Side-chain swaps in a nanobody directed at elongation factor 1-beta

The target was elongation factor 1-beta: MGITLIKIKLMPASPDANIEEIKRKAKEIIEANKGKSVSFEEQPIAFGLKAVIAGFEQNEDDGKLEPIEEGLRKIENVSSAEVTDMRRAFG

The starting nanobody, numbered sequentially rather than by an antibody scheme, was: EVQVVESGGGLVQPGGSLRLSCAASGFSPSIRIIMTAWYRQAPGNQHERVAIINDDGATWYRDSVKGRFTISRDNAKNTGYLQMNSLKSEDTAVYYCATLLEDRGPEPTTETYWGQGTQVTVSS

All structures and effects of sequence changes were inferred from computational predictions, not measured.

Round 1. The starting design, as first parent, received M35Y+A98Y. Binder M35 in CDR1 had rested against target M11, I45, F47 and L49, and binder A98 in CDR3 against the same F47. If these swaps were made, binding was predicted to be far poorer. The variant could not be placed reliably on the target. Two tyrosines probably crowded the space that received F47, although neither could be blamed individually. The parent was kept.

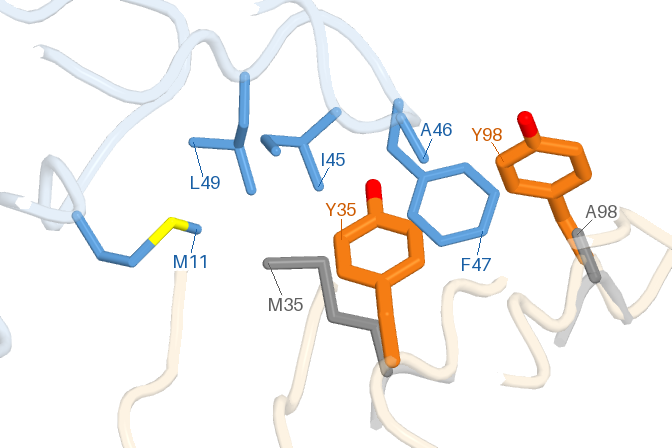
M35Y+A98Y laid onto the parent's pose near target M11, I45, F47 and L49, with old side chains gray, new ones orange and target residues blue. In every panel, a dashed line is a polar contact in that particular model; the description keeps to bonds found in a majority of the models.

Round 2. The swap N54Q lengthened a CDR2 residue that had only grazed target S79. This was expected to strengthen the complex, and the variant became the parent. Binder Q54 formed a hydrogen bond to the backbone of target P12 and leaned on target L49, while binder W60 gained a hydrogen bond to target D16. The extra methylene group presumably brought the amide within reach of the target backbone.

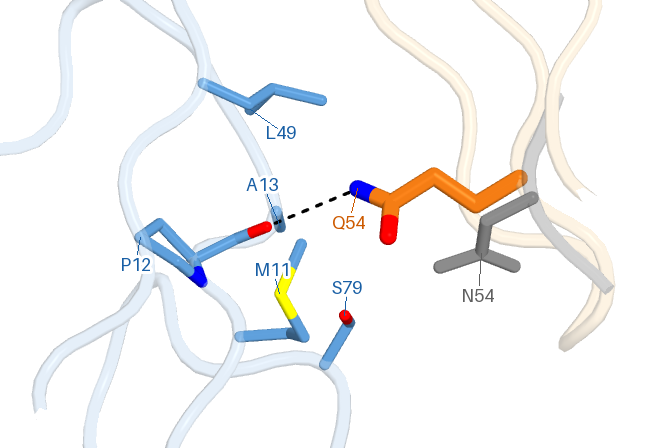
N54Q with target M11, P12, A13, L49 and S79.

Round 3. I52V+W60M altered two CDR2 residues. I52 had contacted target P15, F47 and L49, while W60 had covered target S14 and P15 and hydrogen-bonded to S14 and D16. Had the binder adopted the pair, the predicted result would have been a large loss of binding. No dependable binding pose emerged. A shorter branched side chain and a flexible replacement for the indole ring may have left P15 poorly supported. Neither swap was retained.

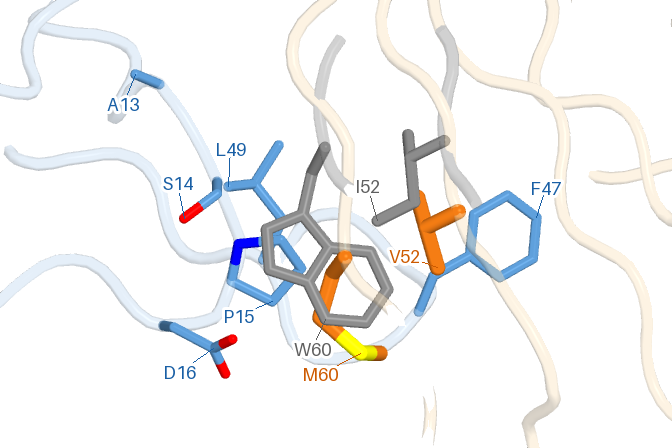
I52V+W60M with target S14, P15, D16, F47 and L49.

Round 4. I52L+T59M+W60N changed the same two residues around target P15, along with binder T59, which had brushed target A13. Relative to the parent, the variant was a poorer binder in the prediction and was set aside. Binder L52 still met target P15 and F47 but missed L49, and binder M59 remained peripheral. Binder N60 preserved the contacts with target S14 and P15 but not the bond to D16. The losses at L49 and D16 were both plausible causes.

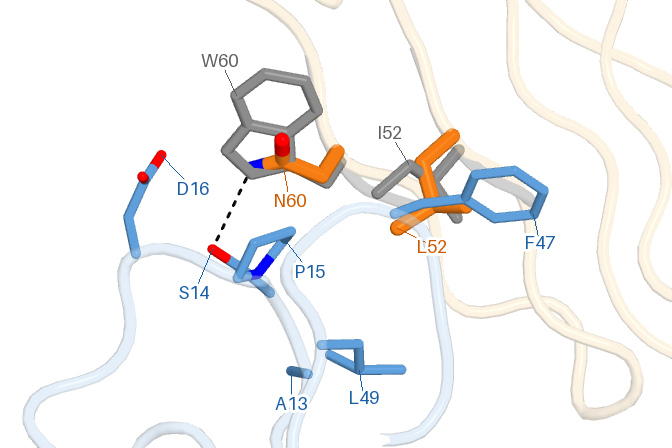
I52L+W60N with target S14, P15, D16, F47 and L49.

Round 5. D56N+A58L+W60F was introduced into CDR2, where D56 had hydrogen-bonded to target S79, A58 had grazed it, and W60 had bonded to target S14 and D16. With these swaps present, modelled binding appeared greatly diminished, so the parent stood. Binder L58 reached target A13, but binder N56 scarcely met S79, and binder Q54 left target L49. The new phenylalanine lay against target S14, P15 and D16 without hydrogen bonds. Lacking the indole NH, it may have supplied shape without the necessary polar contact.

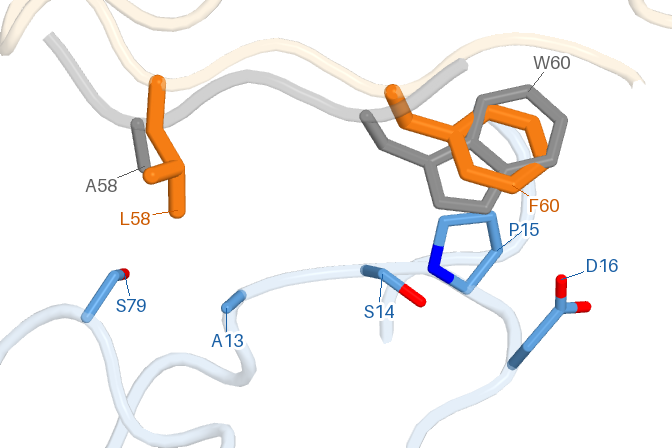
A58L+W60F with target A13, S14, P15, D16 and S79.

Round 6. A37H+D56S replaced a CDR1 alanine lying against target F47 and the CDR2 aspartate bonded to target S79. The variant's computed grip was far looser than before, and it was discarded. Binder S56 touched S79, and binder Q54 gained a hydrogen bond to it. Binder H37 met F47, but binder Y39 and I52 lost that ring, and binder R49 lost target P15. This pattern suggested that the larger histidine had displaced F47 from its pocket.

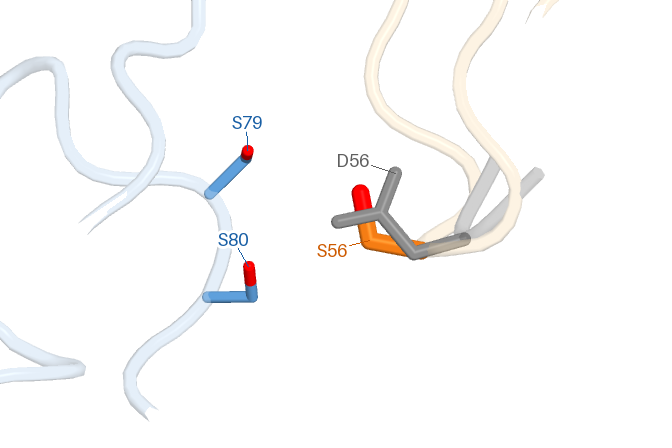
D56S with target S79 and S80.

Round 7. T99V exchanged a hydroxyl for a methyl group on a CDR3 residue in marginal contact with target F47. If this swap was made, predicted binding was comparable. Valine was just as marginal a partner for F47, which suggested that neither of these similarly shaped side chains contributed much to the interface. Threonine stayed in the parent.

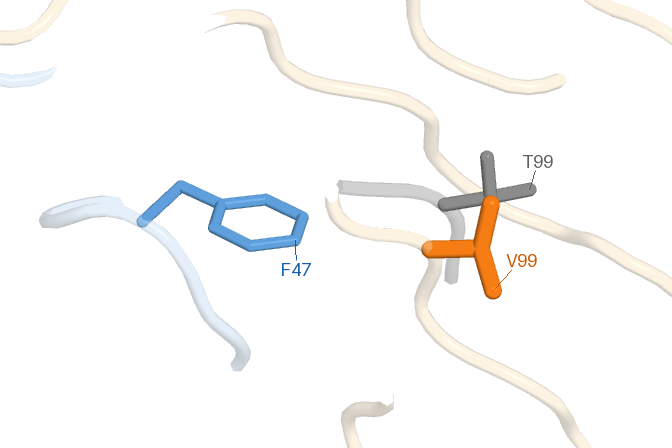
T99V with target F47.

Round 8. I52L+A58I+A98R spanned CDR2 and CDR3. I52 had contacted target P15, F47 and L49, A58 had skimmed target S79, and A98 had adjoined target F47. The combination was expected to weaken the complex severely and was not carried forward. Binder L52 lost P15, binder I58 reached target A13, and binder R98 still touched F47. A long, charged side chain probably suited the hydrophobic surroundings of F47 badly, though the lost P15 contact could also have mattered.

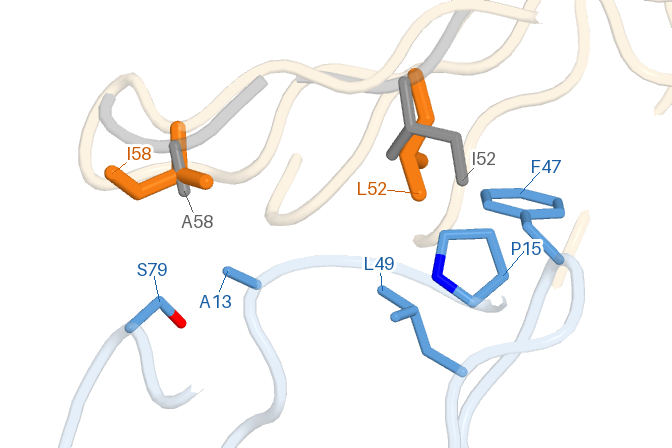
I52L+A58I with target A13, P15, F47, L49 and S79.

Round 9. T59L+L100A changed a CDR2 threonine at the fringe of target A13 and a CDR3 leucine resting on target A46 and F47. Were the binder to take on both, the prediction indicated, binding would improve, and this variant became the parent. Binder L59 still hardly touched A13, while binder A100 kept F47 and gave up A46. The contacts did not explain the gain. Relief of crowding near F47 was one possibility, but neither swap was tested alone.

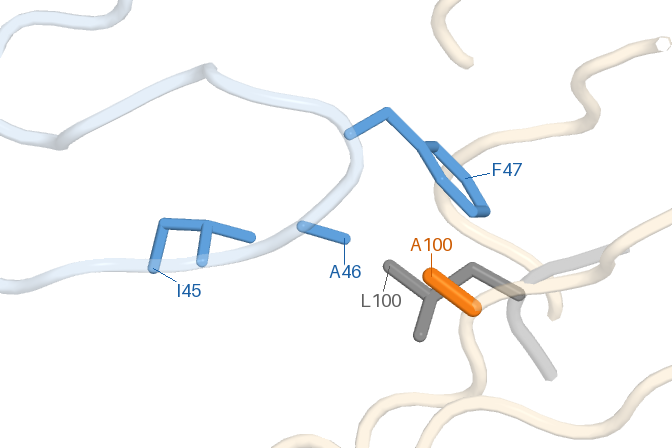
L100A with target I45, A46 and F47.

Round 10. S28T added a methyl group to a CDR1 residue that had made no consistent contact with the target. Relative to the parent, the variant was predicted to be an equivalent binder. Threonine likewise found no lasting partner, so the position probably lay too far from the interface for this conservative swap to matter. Serine was retained.

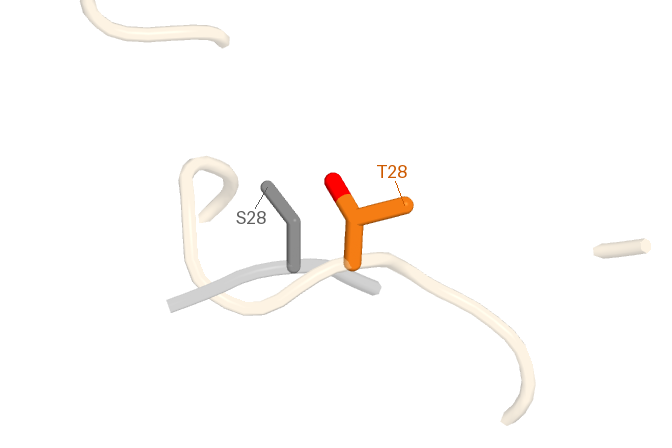
S28T, with no target residue close enough to be drawn.

Round 11. A98K+P108R placed two basic residues in CDR3, where A98 had adjoined target F47 and P108 had brushed target Q43. In their presence, computed binding appeared diminished, and the parent was kept. Binder K98 still touched F47, binder R108 had no stable partner, and binder M35 gained contact with target A46. Placing a charge beside the phenyl ring may have been costly, as may removing a proline that restrained the loop.

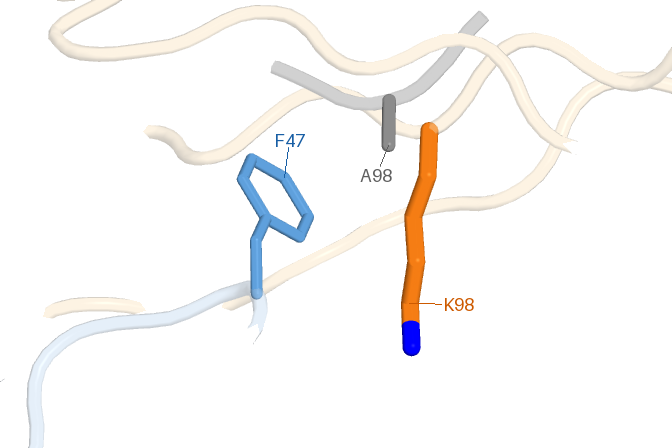
A98K with target F47.

Round 12. M35W+A98I enlarged two binder residues, of which M35 had lain against target I45, F47 and L49, and A98 against F47. The variant's predicted grip was far looser than before, and it was dropped. No trustworthy arrangement of the complex was found. As in round 1, added bulk at these two positions seemed to overfill the pocket, even though both replacements were hydrophobic.

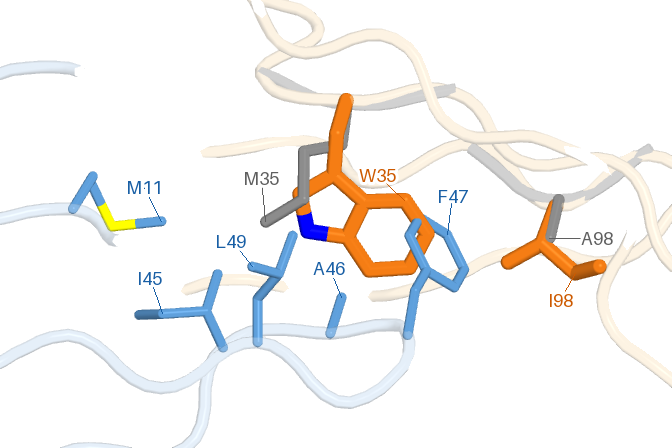
M35W+A98I laid onto the parent's pose near target M11, I45, A46, F47 and L49.

Round 13. I31E put an acidic side chain in place of a CDR1 isoleucine that had no persistent target contact. If this swap was made, binding was expected to be comparable. Glutamate did not engage the target either, which probably explained why so large a change in chemistry was tolerated. The parent kept its isoleucine.

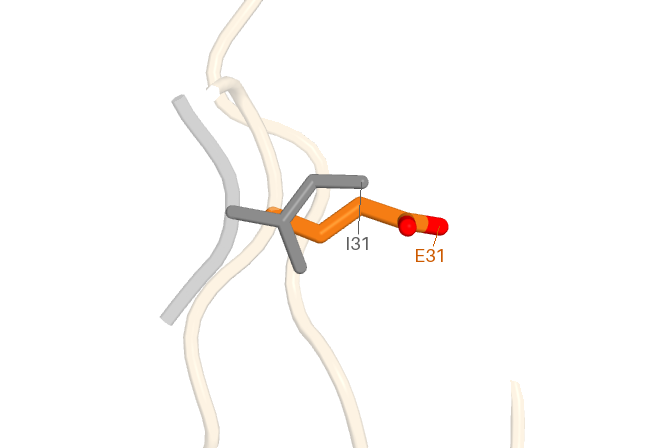
I31E, with no target residue near enough to be shown.

Round 14. D56N+A58V+L59T changed two CDR2 residues and restored the original threonine at a third. D56 had hydrogen-bonded to target S79, A58 had grazed target A13 and S79, and L59 had grazed A13. The set was expected to strengthen the complex, and it gave the new parent. Binder N56 bonded to both the backbone and side chain of S79, binder V58 settled against A13 and S79, and T59 stayed peripheral. Binder Q54 also gained a bond to S79, and binder M35 reached target A46. Since D56N had made no such bonds in round 5, its behavior apparently depended on its neighbors, perhaps the compact valine and the retained W60.

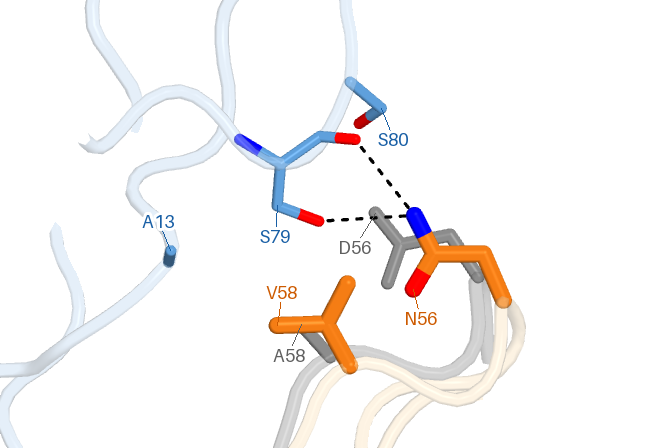
D56N+A58V with target A13, S79 and S80.

Round 15. A37K+I52T+W60P spanned CDR1 and CDR2. A37 had met target F47, I52 had contacted target P15, F47 and L49, and W60 had covered target S14 and P15 while bonding to D16. Had the binder taken on these swaps, the modelled result would have been a large loss of binding. The variant had no reliable pose and was rejected. Charge and polarity near F47, together with removal of the indole, probably dismantled much of the hydrophobic contact surface.

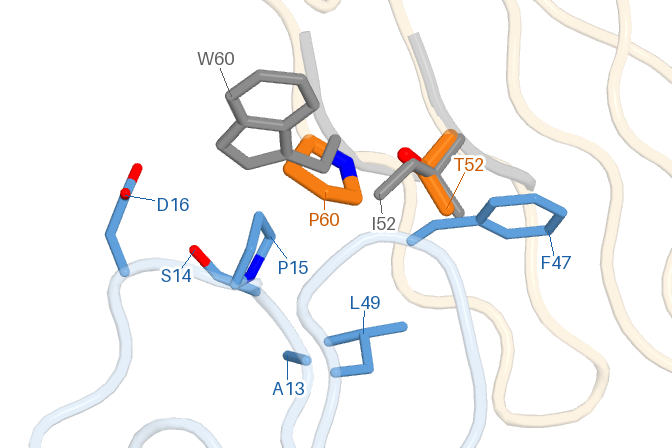
I52T+W60P laid onto the parent's pose near target S14, P15, D16, F47 and L49.

Round 16. N56S shortened the CDR2 residue that had bonded to the backbone and side chain of target S79. Relative to the parent, the variant was an equivalent binder in the prediction, and asparagine was kept. Serine made neither bond and only grazed S79. Those hydrogen bonds therefore seemed to add little, perhaps because water could satisfy the same groups, and they were unlikely to account by themselves for the gain in round 14.

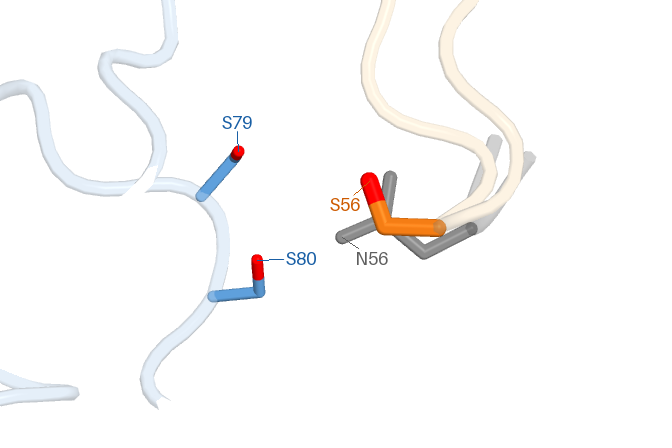
N56S with target S79 and S80.

Round 17. T36S+Q54Y+N56L altered a CDR1 threonine that had skimmed target F47 and two CDR2 amides bonded to target S79, with Q54 also bonded to the backbone of target P12. With these swaps present, predicted binding appeared greatly diminished, and the parent stood. Binder S36 remained marginal, and binder L56 had no steady partner. Binder Y54 kept the P12 bond and met target M11 and L49, but the S79 bonds vanished. Binder V58 also lost target A13, and binder W60 its bond to target D16, suggesting that the bulky tyrosine may have shifted CDR2.

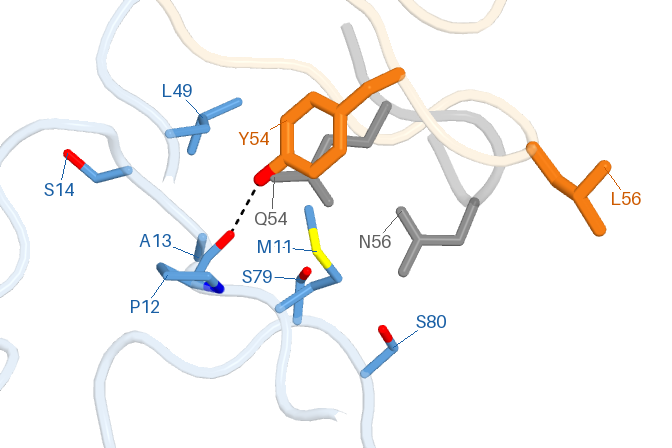
Q54Y+N56L with target M11, P12, A13, L49 and S79.

The best design overall came from round 14, carried N54Q+D56N+A58V+L100A, and was predicted to bind far better than the start, with a confidently modelled interface: EVQVVESGGGLVQPGGSLRLSCAASGFSPSIRIIMTAWYRQAPGNQHERVAIIQDNGVTWYRDSVKGRFTISRDNAKNTGYLQMNSLKSEDTAVYYCATALEDRGPEPTTETYWGQGTQVTVSS

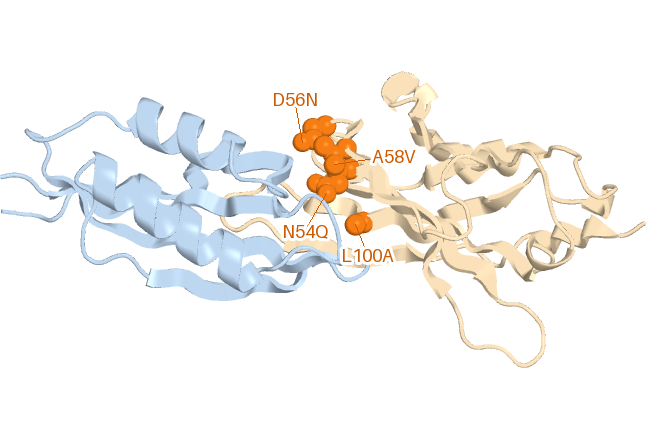
The whole final complex, with the target pale blue, the binder pale orange and side chains that differ from the start as orange spheres.

The predictions favored a binder that enclosed target F47 without crowding it. Binder M35, A37, Y39, I52, A98, A100 and T112 lined that pocket, while binder R49 hydrogen-bonded to the F47 backbone. Flexible methionine suited position 35, and alanine suited 37, 98 and 100. Every variant with added bulk or charge at 35, 37 or 98 fared worse, although each carried more than one swap.

Along target P12 to D16 and at target S79, the predictions favored a closely fitted CDR2. This meant isoleucine at binder position 52 to bridge target P15, F47 and L49, and tryptophan at 60 to combine a broad ring with a hydrogen-bond donor. Glutamine at 54, which reached the target backbone, gave the only gain traced to a single swap. Either asparagine or serine served at 56, and valine fitted at 58, where leucine and isoleucine appeared only in poorer variants. Binder positions 28, 31 and 99 were indifferent to the swaps tried. The changes to avoid, by these predictions, were filling or charging the F47 pocket, replacing binder I52 or W60, and exchanging the polar pair at 54 and 56 for bulky hydrophobic residues.